Minibinder design against an AbrB/MazE/SpoVT family protein

The target is an AbrB/MazE/SpoVT family DNA-binding domain-containing protein from Thermoprotei, possibly a single domain of it.

Target sequence: MKIVDLGTRSLLKTSLKKKYIAYRIQLPPQAVEILGNDRVCIYIVDEVVVLAPSKEKFTHFLLSCVGYNGKIPGLPDEVHEYIKKYKRNKKGAKWIQKNVKRLFNMDIPVEYIRALKLEDDR

Starting binder sequence: ESAAMRVFRRLLRAARRFARRLGAPLRVLFLNTDEDEDGMTIRAFLLAERDGRTLAEEYTYRIPRPR

The predicted pose of the binder on its target:
């Protein structure tokens, strides 16, 4: 196991909820290089703060974890069933994406919608 | 479970252990993935900070595409 002490940094963070708390951290160059982006998407997974370069990449990773006919953690059941319903009805993935955004105010990557299988994958 | 899920669970556990080692209040995992025709590469970076001390560790995993 390699442990690198990168010194002290302030954490910069916009409030995750209605509480106004601002934290700042200066990322070491190695972390920025890994992210490849000046912005990060923030998730809480099992009490771990997970930072990803984009929602699209993280969603694709979650799909790889749970399978394309599985439900992504944190996706409401009604949204999951909506996507499945309209895929069964042969609606295009972009059409479904737009309507999910309109009806549920959620940004679901079109790649998830295209990849979601409707049958048991054996 | 999938190989990607096993890696993800391992990284989450490592992030928790890393924070405990330093007594840090935040368990932080940076995660970036890239896919190509042969599989997925997972690059991860753990970060813990307490009382002016910062610990960091980098991991890379390769998950080949199933045949």
């Amino acid at each position: 196991m390699k442990i690198v002490d990168l010194g002290t940094r302030s954490l910069l963070k916009t409030s995750l909820k209605k509480k106004y708390i601002a934290y700042r951290i200066q990322l070491p160059p190695q972390a920025v290089e890994i992210l490849g982006n000046d912005r990060v998407c923030i998730y809480i997974v099992d009490e771990v703060v997970v930072l990803a370069p984009s929602k699209e990449k993280f969603t694709h990773f979650l799909l790889s974890c749970v399978g394309y006919n599985g439900k992504i953690p944190g996706l409401p059941d009604e949204v999951h069933e909506y996507i499945k319903k309209y895929k069964r009805n042969k609606k295009g993935a972009k059409w479904i994406q737009k309507n999910v955004k309109r009806l549920f105010n959620m940004d679901i990557p079109v790649e998830y919608i295209r990849a979601l299988k409707l049958e048991d994958d054996r | 479970e999938s190989a990607a899920m096993r890696v993800f669970r391992r990284l989450l556990r490592a992030a928790r252990r890393f924070a405990r080692r330093l007594g840090a209040p935040l368990r932080v995992l940076f995660l970036n993935t890239d896919e190509d025709e042969d599989g997925m590469t997972i690059r991860a970076f753990l970060l813990a900070e307490r009382d002016g001390r910062t610990l960091a560790e980098e991991y890379t995993y390769r998950i080949p595409r199933p045949r």

All structures and binding effects described here are computed predictions, not measurements.

Candidate 1. The starting binder receives L to E at position 55, a fourth-strand site with no persistent target contact. The substitution is predicted to boost binding and is carried forward as the incumbent. E55 makes no lasting contact either. Elsewhere, binder P25 and L26 gain contact with target Y23, while binder A15 leaves target V48. Glutamate may suit an exposed site better, but the contacts do not explain the gain.

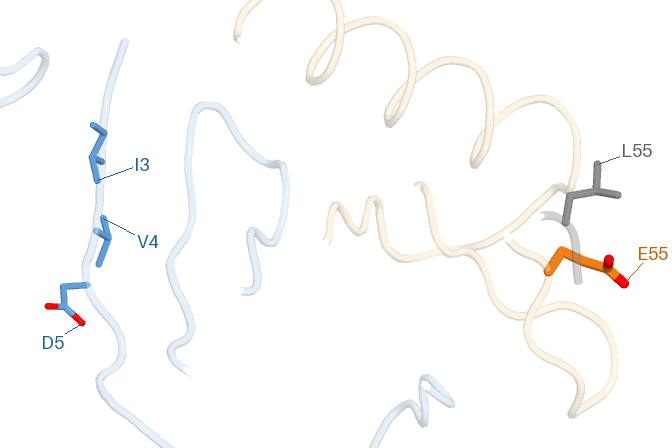
L to E at position 55 near target I3, V4 and D5, with the old side chain gray, the new one orange and target residues blue. The close-ups each come from a single predicted structure, whose polar contacts are dashed; the description keeps to bonds found in a majority of the models.

Candidate 2. The substitutions are A to L at position 4, L to F at 31 and D to E at 34. Helical A4 touches target S64 and C65. In the first strand, L31 pairs backbones with target L51 and contacts target F58 and F61, while D34 forms a salt bridge with target K57. This is a far poorer predicted binder, with no reliable placement on the target. All three side chains grow, so crowding is plausible.

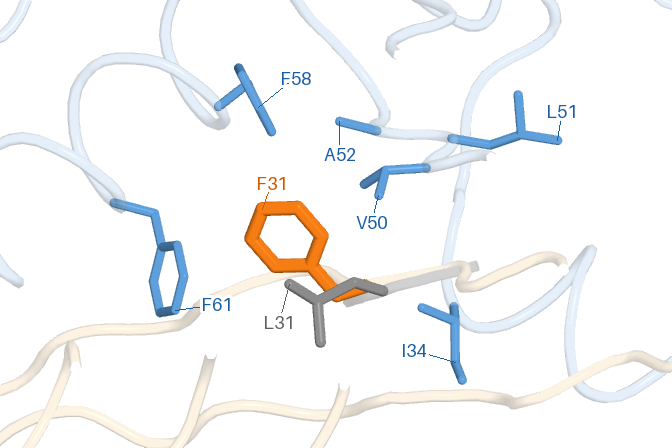
L to F at position 31, with target V50, L51, F58 and F61.

Candidate 3. L to F at position 31 now comes with L to M at 12 and T to H at 54. Helical L12 rests against target V45 and V48, and T54 hydrogen-bonds to the backbone of target Q26. The set is predicted to weaken binding. M12 and F31 keep their predecessors' partners, but H54 loses target Q26, a possible cause. Phenylalanine can apparently fit at 31, so it is unlikely to explain the previous collapse alone.

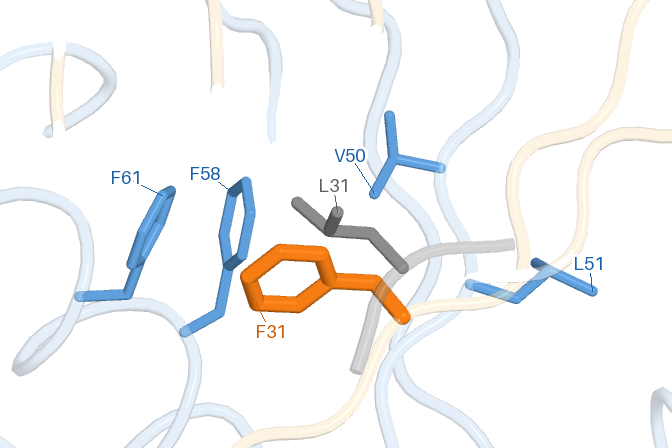
L to F at position 31, beside target V50, L51, F58 and F61.

Candidate 4. This combines F to T at position 8, L to H at 31 and M to R at 40. Helical F8 sits among target M1, V45, F58, F61 and C65, and binder L31 and M40 also touch that F61. Binding is predicted to diminish sharply, and the docking becomes uncertain. Putting polar or charged groups at all three sites probably spoils a shared hydrophobic cluster.

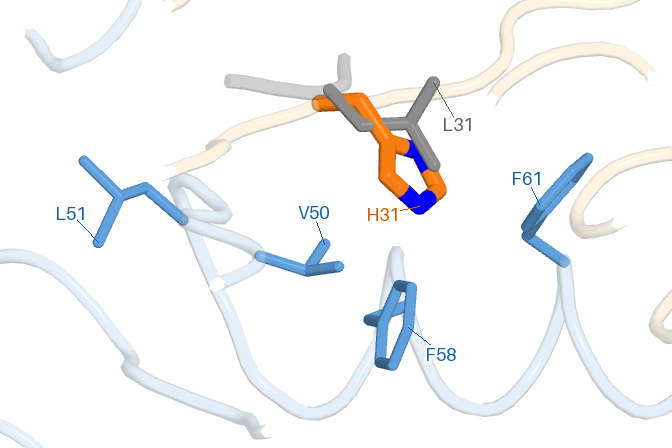
L to H at position 31, overlaid on the earlier pose with target V50, L51, F58 and F61.

Candidate 5. The changes are A to E at position 3, A to G at 44 and A to S at 56. Helical A3 and loop residue A44 have no lasting target contact, and A56 only grazes target P28. The combination is predicted to be beneficial, and all three join E55 in the new incumbent. The new residues add no contacts, but binder S2 trades its hydrogen bond to target C65 for bonds to the backbone of target S64 and V66. The effect may be indirect, and no one substitution can be credited.

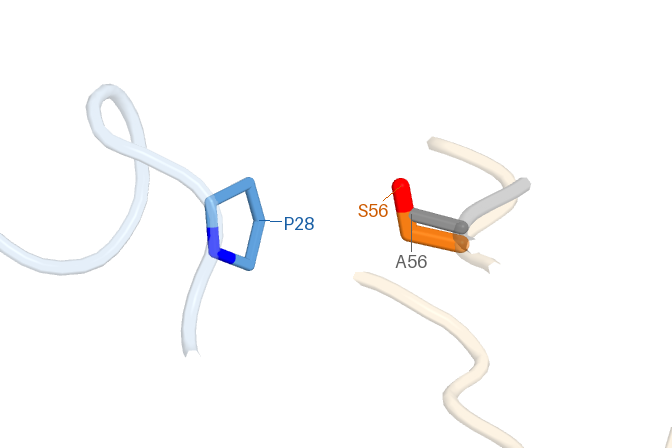
A to S at position 56, next to target P28.

Candidate 6. The sole substitution is F to Q at position 45, in the third strand, where the ring lies against target P28, Q30 and A31. It is expected to hurt binding. Q45 merely brushes those residues, suggesting that a flexible amide covers this patch less well than a flat, nonpolar ring.

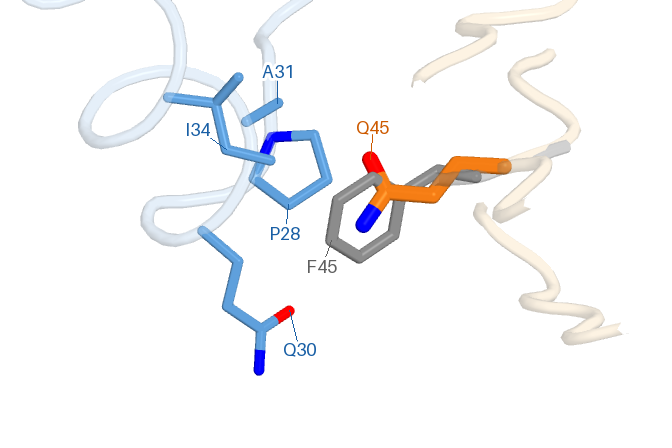
F to Q at position 45, with target P28, Q30, A31 and I34.

Candidate 7. The same ring, covering target P28, Q30 and A31, is replaced through F to T at position 45. The result is a poorer predicted binder. T45 retains only a faint contact with target P28. Threonine generally suits strands, so the likelier cost is lost hydrophobic coverage, as with glutamine.

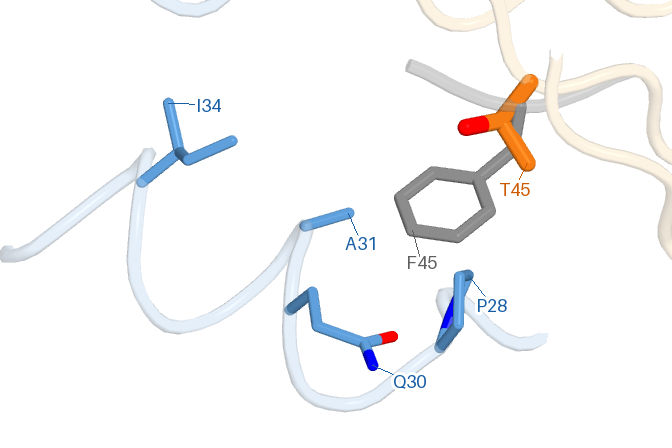
F to T at position 45, with target P28, Q30, A31 and I34.

Candidate 8. E to Y at position 35 replaces a first-strand residue that touches and hydrogen-bonds to target H60. This is predicted to diminish binding. Y35 nevertheless stays against target H60 and hydrogen-bonds to target S64 and the backbone of H60 and F61. Binder S2 loses target V66, and the acid may have complemented the histidine, but neither is a clear explanation. Extra hydrogen bonds do not guarantee a gain.

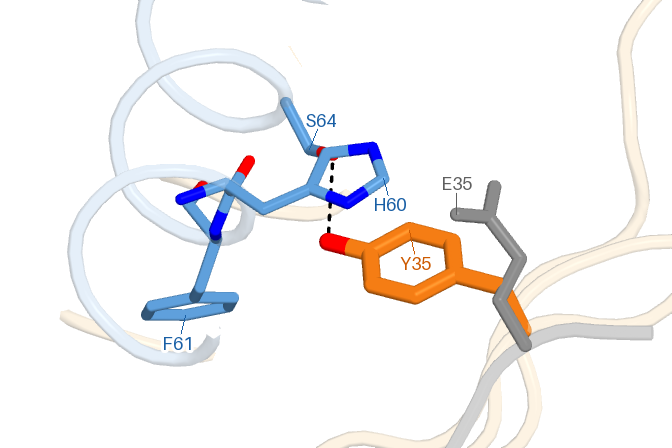
E to Y at position 35, with target H60, F61 and S64.

Candidate 9. This carries F to M at position 30 and T to D at both 33 and 54. F30 nestles among target A31, I34, L35 and L51, T33 meets target K57 and F61, and T54 bonds to target Q26. The set is predicted to be strongly deleterious. M30 stays in its hydrophobic pocket and D33 keeps both partners, but D54 loses target Q26. That loss may contribute, as may a charge beside target F61 and aspartate's poor fit to strands.

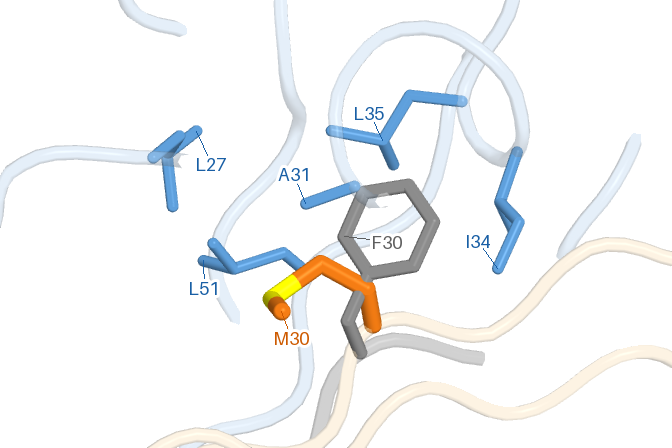
F to M at position 30, among target L27, A31, I34, L35 and L51.

Candidate 10. F to M at position 30 is paired with M to F at 5 and T to F at 33. Helical M5 touches target M1, C65 and Y68, while the backbone of T33 bonds to target K57. The combination is predicted to be neutral, and the incumbent stays. F5 adds target G67, M30 preserves the pocket contacts, and F33 exchanges target K57 for H60 while keeping F61. Methionine thus seems tolerable at 30, pointing to the aspartates in candidate 9, though gains and losses could cancel here.

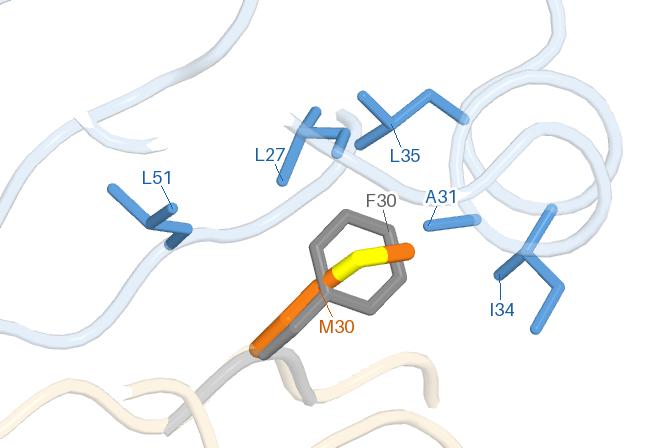
F to M at position 30, with target L27, A31, I34, L35 and L51.

Candidate 11. The substitutions are L to F at position 29, L to T at 31 and E to D at 49. L29 pairs backbones with target V49 and L51 and leans on target V50. L31 continues that pairing, and E49 skims target Y23, R24 and I25. Binding is predicted to weaken greatly, and no dependable pose emerges. Altering both leucines may disrupt the packing that supports the paired strands.

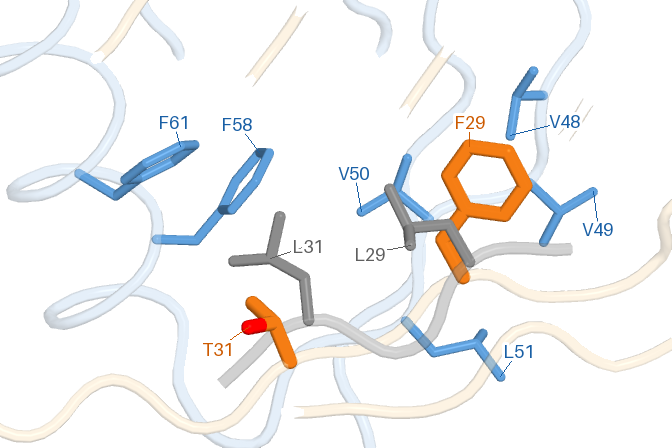
L to F at position 29 and L to T at 31, overlaid on the earlier pose with target V48 to L51, F58 and F61.

Candidate 12. Here the changes are S to L at position 2, A to N at 4 and F to M at 8. S2 hydrogen-bonds to target S64 and V66, A4 touches target S64 and C65, and F8 fills the hydrophobic patch around target F58 and F61. This is expected to hurt binding badly, leaving the binder's position unresolved. Losing the hydroxyl and the ring while enlarging position 4 could unseat the helix.

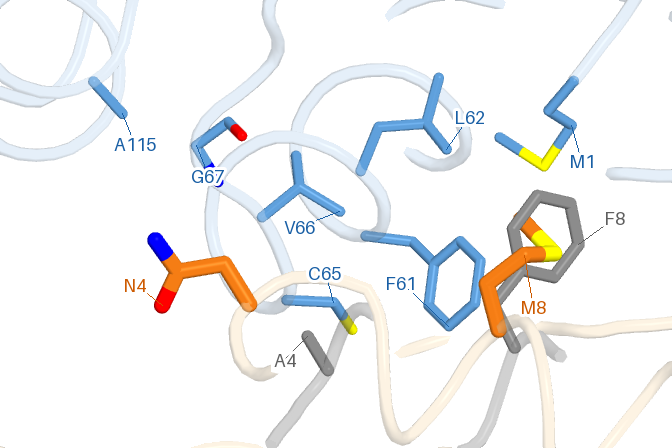
F to M at position 8 and A to N at 4, with target M1, F61, L62, C65 and V66.

Candidate 13. This makes R to I at position 9, L to E at 29 and R to P at 67. R9 scarcely reaches target M1, L29 lies against target V50, and terminal R67 has no stable partner. It is a much poorer predicted binder, without a trustworthy docked model. The main suspect is E29, which would put a charge on a hydrophobic strand, although it is not tested alone.

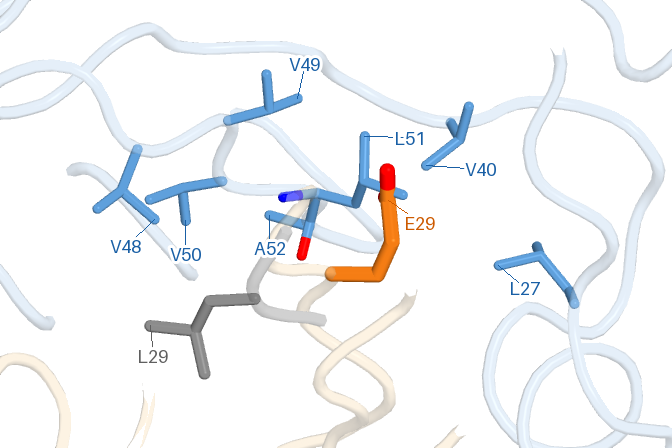
L to E at position 29, overlaid on the earlier pose with target V48 to A52.

Candidate 14. The set is R to G at position 27, F to L at 45 and L to Y at 47. R27 bonds to the backbones of target E47 and V49 and touches target V48. F45 covers target P28, Q30 and A31, and L47 meets target I25 and P28. The changes are predicted to be deleterious. G27 keeps only the pairing with target V49, L45 loses target A31, and Y47 loses target I25. The cost may be spread across these thinner contacts.

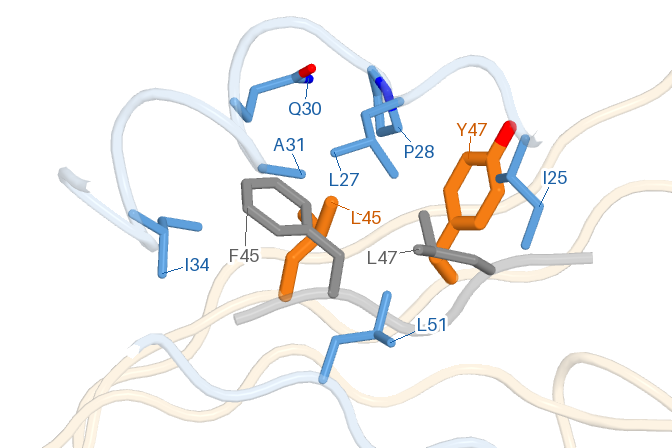
F to L at position 45 and L to Y at 47, with target I25, P28, Q30 and A31.

Candidate 15. E to Q at position 49 removes a third-strand charge that lightly touches target Y23, R24 and I25. It is predicted to weaken binding. Q49 gains a hydrogen bond to the backbone of target R24, but the acid's attraction to that arginine may have been worth more. Binder S2 also loses target V66, a shift seen with several unrelated substitutions and therefore hard to interpret.

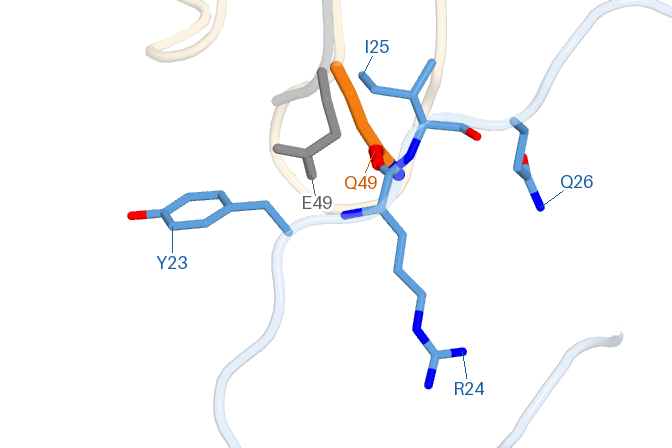
E to Q at position 49, with target Y23, R24, I25 and Q26.

Candidate 16. This combines M to R at position 5, R to P at 27 and L to H at 31. M5 contacts target M1, C65 and Y68, R27 contacts target E47 to V49, and L31 contacts target L51 and F61. The trio is expected to hurt binding. R5 gives up target M1 and Y68 while bonding to target G67, and P27 loses target E47. H31 keeps both partners and adds target F58. The lost contacts may matter, as may histidine's polarity in a nonpolar site.

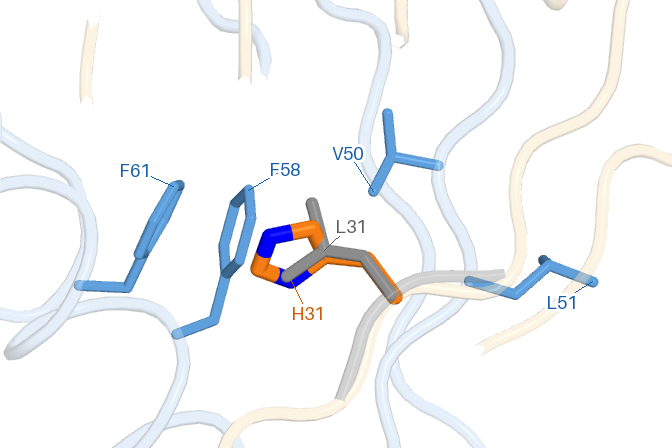
L to H at position 31, with target V50, L51, F58 and F61.

Candidate 17. The substitutions are R to L at position 27, L to A at 31 and L to A at 47. The old residues reach target E47 to V49, L51 and F61, and I25 and P28, respectively. Binding is predicted to diminish steeply, with no credible arrangement of the complex. The alanines probably leave gaps in separate hydrophobic patches, and leucine cannot supply arginine's side-chain hydrogen bond.

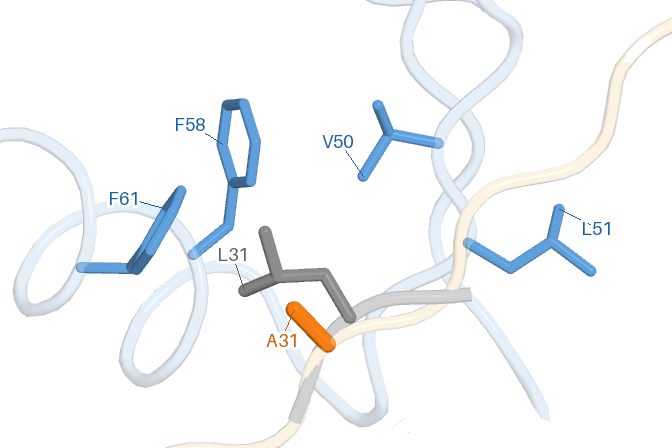
L to A at position 31, with target V50, L51, F58 and F61.

Candidate 18. L to V at position 31 accompanies E to D at 49 and T to V at 54. L31 reaches target F61, E49 lies near target R24, and T54 bonds to target Q26. Though chemically conservative, the set is predicted to be severely deleterious, and the pose is uncertain. Shorter side chains at 31 and 49 and the missing hydroxyl at 54 could each contribute. Candidate 11 also shortens both 31 and 49, so their effects cannot be separated.

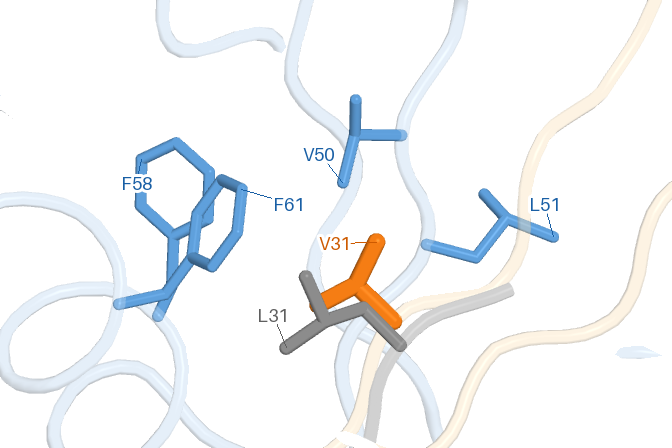
L to V at position 31, with target V50, L51, F58 and F61.

Candidate 19. L to D at position 12 replaces the helical residue resting on target V45 and V48. This alone is predicted to weaken binding drastically, and the binder no longer docks convincingly. Methionine kept these contacts in candidate 3, so the likely problem is a short, charged side chain against the valines, perhaps compounded by aspartate's low helix propensity.

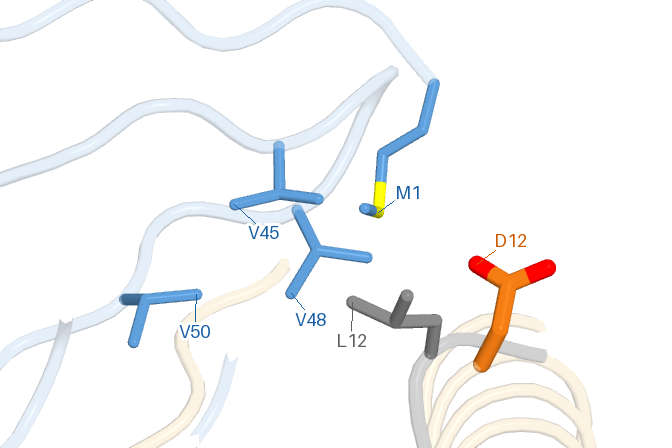
L to D at position 12, with target M1, V45, V48 and V50.

The best design overall is candidate 5, carrying A to E at position 3, A to G at 44, L to E at 55 and A to S at 56. It is a far better predicted binder than the starting design, with a confidently modelled interface.

Final binder sequence: ESEAMRVFRRLLRAARRFARRLGAPLRVLFLNTDEDEDGMTIRGFLLAERDGRTESEEYTYRIPRPR

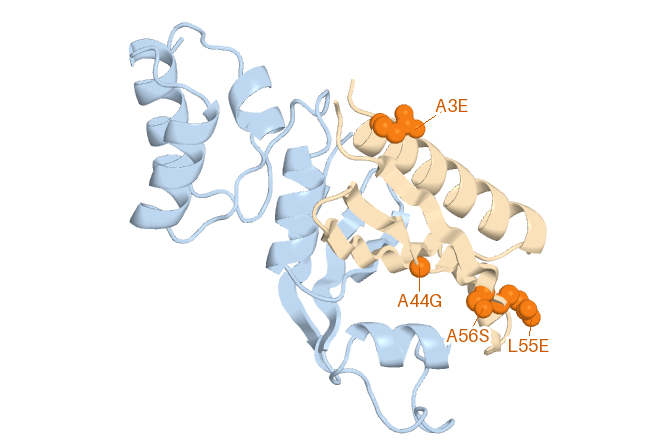
The final complex, with the target pale blue, the binder pale orange and side chains that differ from the start as orange spheres.

The predictions favor a binder whose first strand pairs with target V49 and L51 through positions 27, 29 and 31, flanked by hydrophobic side chains. They favor keeping binder L29 against target V50, F8 and L31 against target F61, L12 against target V45 and V48, and F45 and L47 over target P28. Positions 12 and 45 have direct support from single substitutions, whereas the others were changed only in groups. Position 30 appears to accept F or M, and position 5 M or F.

Around this core, the predictions favor binder E35 at target H60 and E49 near target R24. With less direct evidence, they also favor R27 at target E47, D34 at target K57, T54 at target Q26, and small residues at 2 and 4 beside target S64 to V66. They disfavor charges in the hydrophobic patches, shrinking the nonpolar anchors, and replacing the acids at 35 and 49 just to add hydrogen bonds. The predicted gains come from sites with little or no target contact, while the main contact residues stay intact.